# A helical minibinder against the copper chaperone PCu(A)C

The surface covered by the binder consisted of a long loop and neighbouring strands on the copper chaperone PCu(A)C from a Verrucomicrobiota bacterium. It combined a nonpolar patch with basic and acidic side chains, and the 77-residue binder faced it with its second and third helices. All structures and binding effects described here were computed, and none was measured.

Target sequence: MALIVKTLAAGNANQSGDNTLYTVPPSKSAVVYNMRLVNAAATATTANLKVKPSNTGLPTARIYKKDHVLAVGAMLLVEDPLTLGQGDKVQLNLSGGLSANFTVNGVERDE

Starting binder sequence: MSVSERLRIALERIRRSDPRRGSYLRIMLRLLQEGNADERKDAIEDYREFKAEFGPKDDADFQAFYAAFDEKIEELQ

Predicted structure:
Amino acid sequence: MALIVKTLAAGNANQSGDNTLYTVPPSKSAVVYNMRLVNAAATATTANLKVKPSNTGLPTARIYKKDHVLAVGAMLLVEDPLTLGQGDKVQLNLSGGLSANFTVNGVERDE
Amino acid sequence: MSVSERLRIALERIRRSDPRRGSYLRIMLRLLQEGNADERKDAIEDYREFKAEFGPKDDADFQAFYAAFDEKIEELQ
């Protein structure tokens, strides 16, 4: 059976600090196959992508390198697959320019 | 077998049985192997926290992964 990757979330992250990009719905799991970010702010931003798991048995995990600097208009494509359980969050921390367009792409499954 | 092959095999088994934790370890391993000095330092810190605080202690595949990851850290220093 073929799995078809779709956009699970898309939008604009515009808060200093943590922005929740995607939360796995109740009773579902997800595999995120890739994420795309574009710095749409007028200044460079420092980005930290992370998974915040819903349960206490797992740590907040770094998805990409720490303190990645995105120049104005630069794109980041992250292609490390992530397996997420219900309520897990993908978060983007911004420091500096506060406008990043994003897509989170993958599949959801009923649990 | 090589440290890298032991890492690949252990991780493959972990990803089948515990895909959420497998995802974390895969990213840490990629940064250890492919990252610059700062990225490797961060990967090692994340790995040590995982091993100490969150990872299974009595699972054979995780133990094989830890042994090989520790050996890889020594090779890179």

At the start, binder helix 2 lay across target L58, P59, A61, I63 and L82, with its R20 paired to target D88 and its R26 and R30 to target D80. Helix 3 offered acidic side chains to target R62, K65 and K66. Each step made replacements in the binder and was compared with the incumbent, the best design up to that point.

1. Y24->K with R30->K was predicted to be very harmful. In helix 2, Y24 had rested on target L58, P59 and A61 and hydrogen-bonded to the P59 backbone, while R30 had paired with D80. The variant could not be placed reliably on the target. Lysine lacks both the aromatic face of tyrosine and the forked head of arginine, so either replacement could have been responsible.

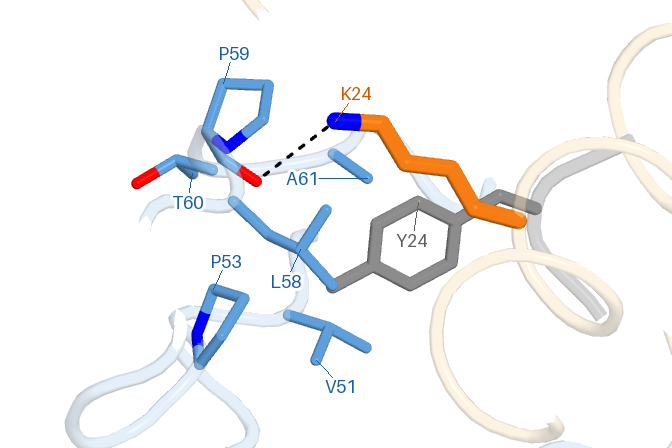
Y24->K near target L58, P59 and A61, with the old side chain gray, the new one orange and target residues blue. In every panel, a dashed line is a polar contact in that particular model; the description keeps to bonds found in a majority of the models.

2. R21->F, also in helix 2, was predicted to be harmful. The arginine had leaned on target L58, and with phenylalanine the binding mode became uncertain. A ring beside a leucine seems chemically reasonable, and the contacts did not explain the loss.

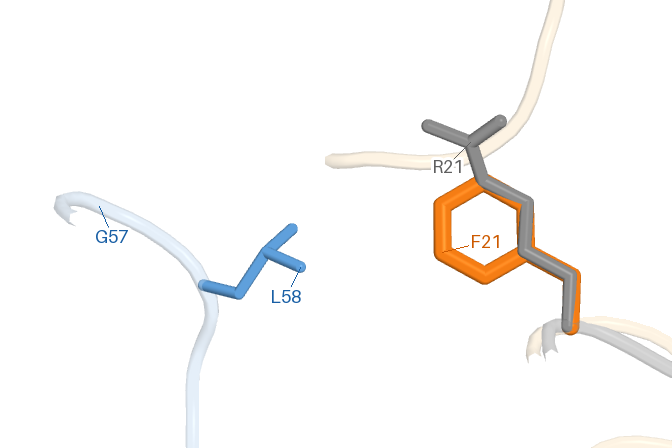
R21->F beside target G57 and L58.

3. L31->F was predicted to be helpful and was carried forward. Leucine at this helix 2 position had only grazed target Y64, whereas phenylalanine lay against Y64 and K65, probably because the larger ring spanned a gap. Binder F50 also met target P59, though Y24 lost its hydrogen bond to that residue's backbone.

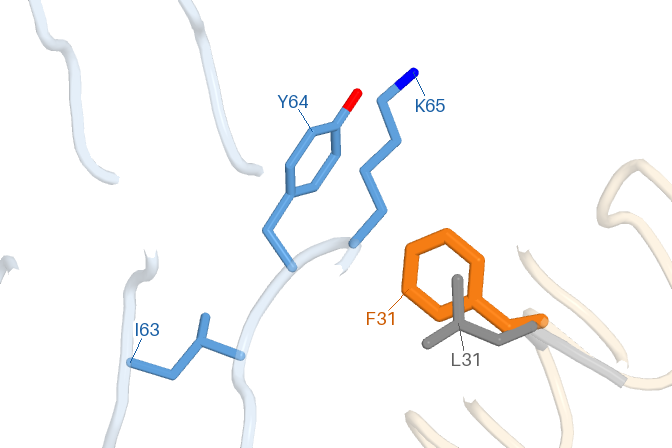
L31->F near target I63, Y64 and K65.

4. F50->I, in helix 3, was helpful in the prediction and joined F31 in the incumbent. The ring had touched target P59, while isoleucine reached both L58 and P59. A compact, branched side chain may have let the helices seat better: binder R20 gained a hydrogen bond to target N55 and F31 met R62, although R20 drew away from L84 and G85.

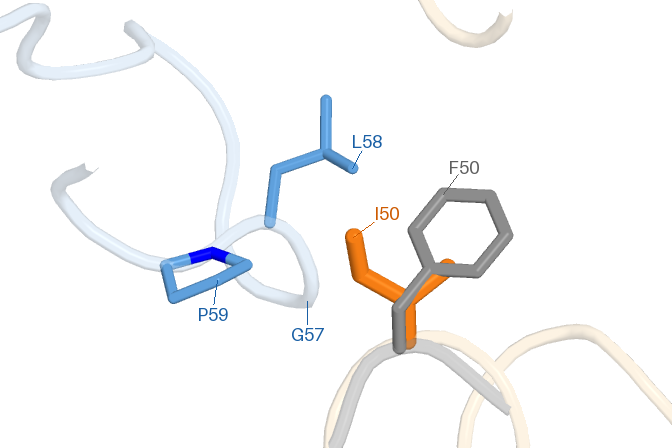
F50->I near target L58 and P59, with the old binder superposed on the new pose.

5. For E39->P, the predicted effect was severely harmful. This helix 3 glutamate had lain against target K66 and hydrogen-bonded to its backbone, whereas proline merely touched K65. Proline removed the carboxylate and may also have distorted the helix. Binder Y24 and I27 came away from target L58 and L82, respectively.

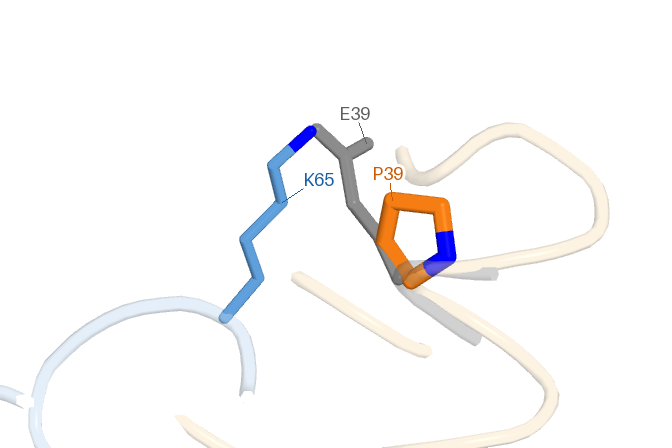
E39->P beside target K65, with the old binder superposed on the new pose.

6. Together, R20->V and R26->N were predicted to be very harmful. Binder R20 had held target N55 by a hydrogen bond and D88 by a salt bridge, and R26 had similarly held the P81 backbone and D80. With both replaced by short, neutral residues, no dependable pose emerged, and their separate effects could not be read from this step.

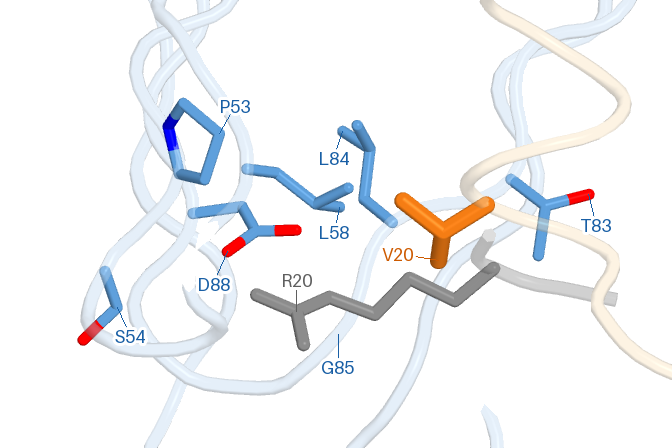
R20->V near target L58, T83, L84 and D88.

7. R26->T alone was predicted to be strongly harmful. Threonine made no lasting contact with the target, so the salt bridge to D80 and the hydrogen bond to the P81 backbone disappeared. Binder R20 also let go of target N55, and I27 of L82, suggesting that the long, charged side chain had steadied much of helix 2.

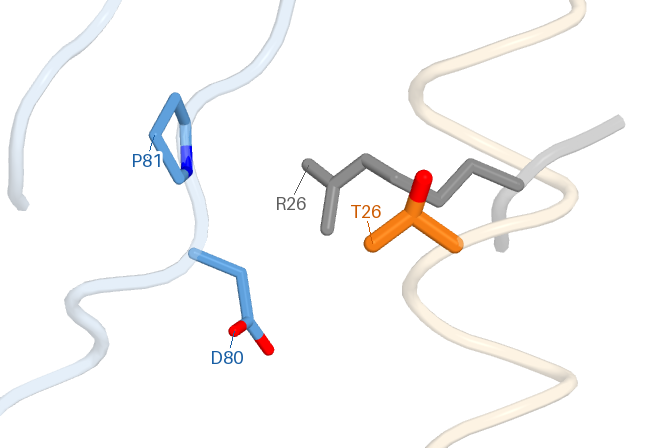
R26->T opposite target D80 and P81.

8. E53->R, in helix 3, came out as very harmful in the prediction. Both side chains touched target G57, so the local contact explained little. Farther off, binder R20, S23 and I27 lost their contacts with target N55, T83 and L82, respectively. Reversing the charge near a largely basic loop may have disturbed the fit.

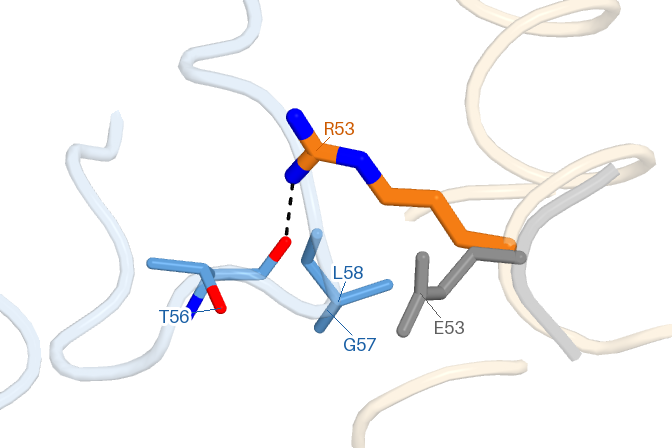
E53->R near target T56, G57 and L58.

9. D42->S was predicted to be harmful. From helix 3, aspartate had formed salt bridges with target R62 and K66, while serine touched K65 and hydrogen-bonded to the K66 backbone. The binder shifted, taking Y24 off target P53 and L58 and F31 off R62. A neutral hydrogen bond was apparently a poor substitute for charge pairing.

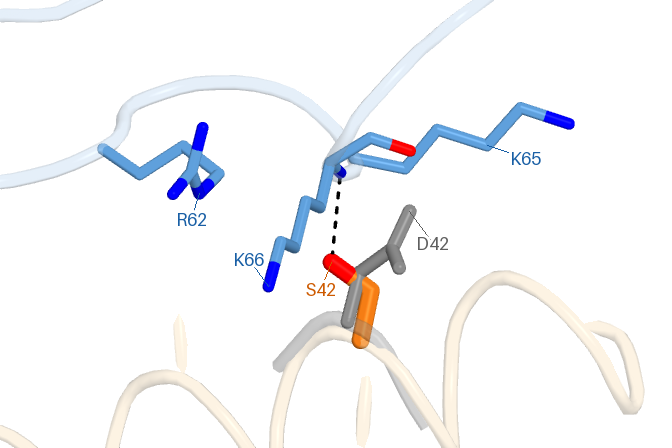
D42->S near target R62, K65 and K66, with the old binder superposed on the new pose.

10. The prediction for R20->S was a strongly harmful one. Arginine had linked target N55 and D88, and with serine the model found no convincing placement for the binder. Serine probably had neither the reach nor the charge for that link. Here R26 was still present, so changing R20 alone sufficed to unsettle the complex.

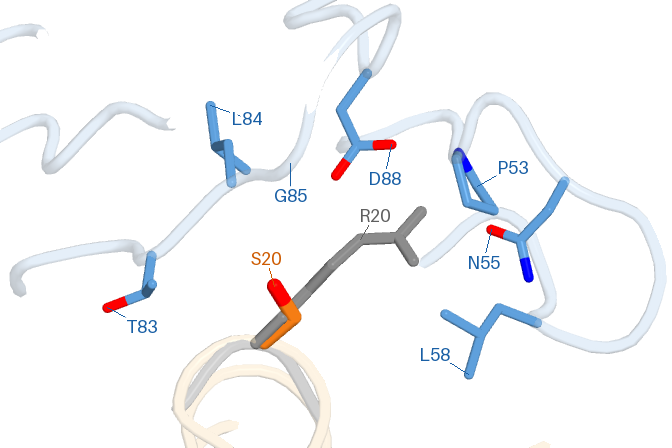
R20->S near target N55, T83 and D88, with the variant superposed on the earlier design's pose.

11. I50->K was predicted to be harmful. Lysine kept the contact with target P59 and added a hydrogen bond to the T60 backbone, but gave up L58. Binder Y24 also left target P53 and L58. Of the side chains tried here, the compact hydrocarbon seemed to suit this nonpolar patch best.

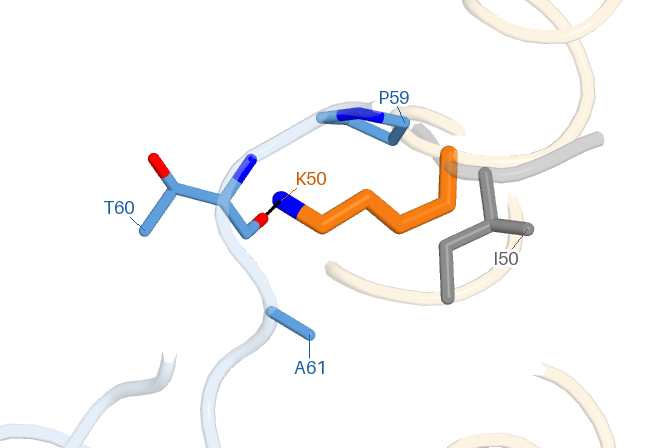
I50->K near target P59, T60 and A61, with the old binder superposed on the new pose.

12. R20->Q, too, was predicted to be very harmful. Glutamine lay along target L58, T83 and L84 and hydrogen-bonded to D88, but the salt bridge and the bond to N55 were gone. Since even a fairly long polar residue fell short, the position probably needed the positive charge and full reach of arginine.

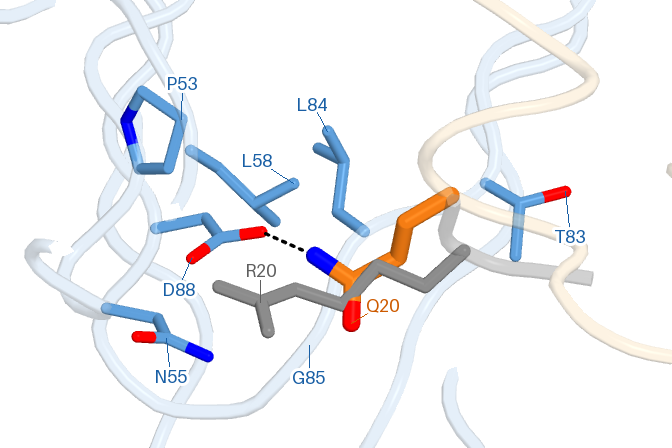
R20->Q near target N55, L58, T83, L84 and D88.

13. With F31->W, the predicted effect was highly harmful. Phenylalanine had by then settled against target R62, I63 and Y64, of which tryptophan retained only Y64. Binder E39 lost its hydrogen bond to the target K66 backbone, and Y24 left L58. The site seemed to have a size optimum, with leucine too small and tryptophan too bulky.

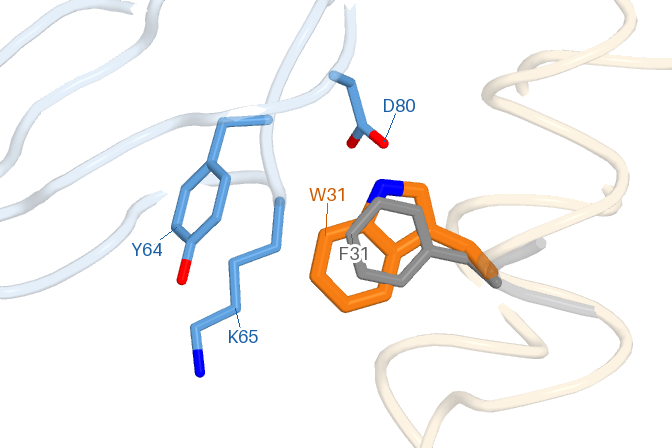
F31->W near target Y64, K65 and D80, with the old binder superposed on the new pose.

14. I27->L was predicted to be helpful, and the variant became the incumbent. Both isomers rested on target L82, and the new contact lay elsewhere, between binder E49 and target P59. The contacts alone hardly explained the gain, although leucine's different branching and greater preference for helices may have improved the seating of helix 2.

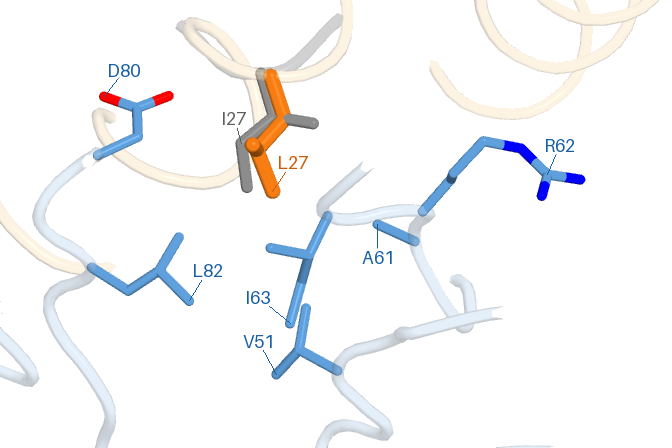
I27->L among target A61, I63, D80 and L82.

15. L76->V was predicted to be harmless, with no clear benefit, and was not kept. The position lay in helix 4, and neither side chain made a persistent contact with the target, which fitted the nearly unchanged result.

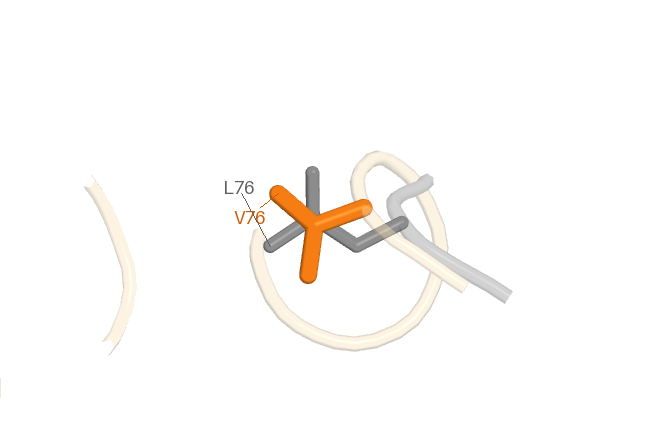
L76->V, with no target residue near enough to be drawn.

16. M28->H combined with D42->E was predicted to be helpful, and both were carried forward. In helix 2, methionine had touched target P59, whereas histidine touched A61. Glutamate maintained the salt bridge that aspartate had made with target R62. Binder Y24 regained its hydrogen bond to the P59 backbone, L27 reached A61 and E53 met L58, while R21 left L58 and D38 lost a salt bridge to K66. This step could not apportion the credit.

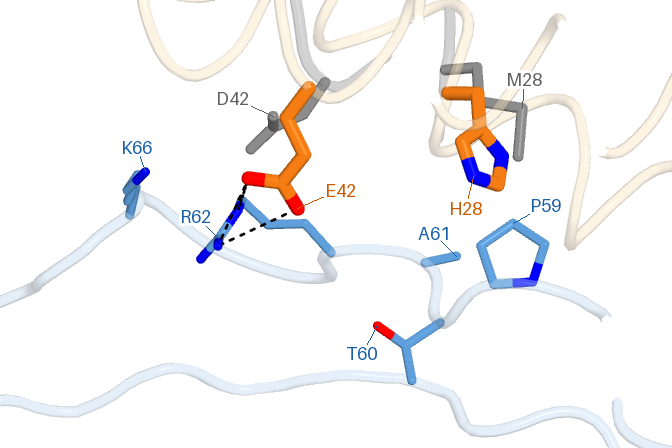
M28->H and D42->E near target P59, A61, R62 and K66.

17. E42->D, which restored aspartate while leaving H28, was predicted to be very harmful. The shorter acid touched target K66 but no longer paired with R62. Binder E39 lost its hold on K66, and L27 left A61. Aspartate had reached R62 in earlier designs, so glutamate's extra length appeared to matter specifically in the arrangement with H28. Whether H28 itself added anything remained open.

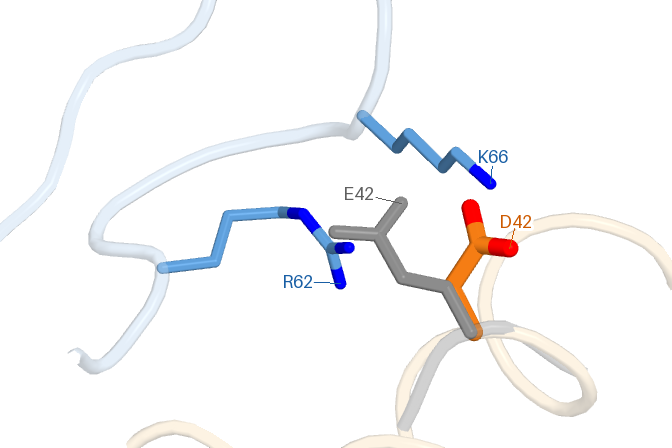
E42->D near target R62 and K66, with the old binder superposed on the new pose.

The best design overall came from step 16 and carried I27->L, M28->H, L31->F, D42->E and F50->I. It was predicted to bind far better than the starting design, with a confidently modelled interface.

Final binder sequence: MSVSERLRIALERIRRSDPRRGSYLRLHLRFLQEGNADERKEAIEDYREIKAEFGPKDDADFQAFYAAFDEKIEELQ

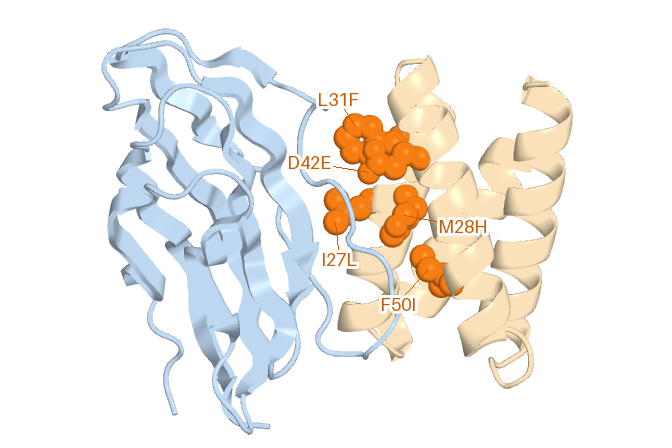
The final complex, with the target pale blue, the binder pale orange and the side chains that differ from the start shown as orange spheres.

Against this target, the predictions favored a closely fitted nonpolar centre held between charge pairs. On the binder, the centre called for leucine at 27 against target A61 and L82, phenylalanine at 31 against R62, I63 and Y64, and isoleucine at 50 against P59. Y24 covered target P53, L58 and A61, though it was never replaced alone. Around these, the predictions favored arginine at binder 20 for target N55 and D88, arginine at 26 for D80 (which R30 also engaged), glutamate at 39 for K66 and, alongside H28, glutamate at 42 for R62. They disfavored shortening or neutralizing these charged side chains, positive charge at 50 or 53, proline at 39, phenylalanine at 21 and a ring as large as tryptophan at 31.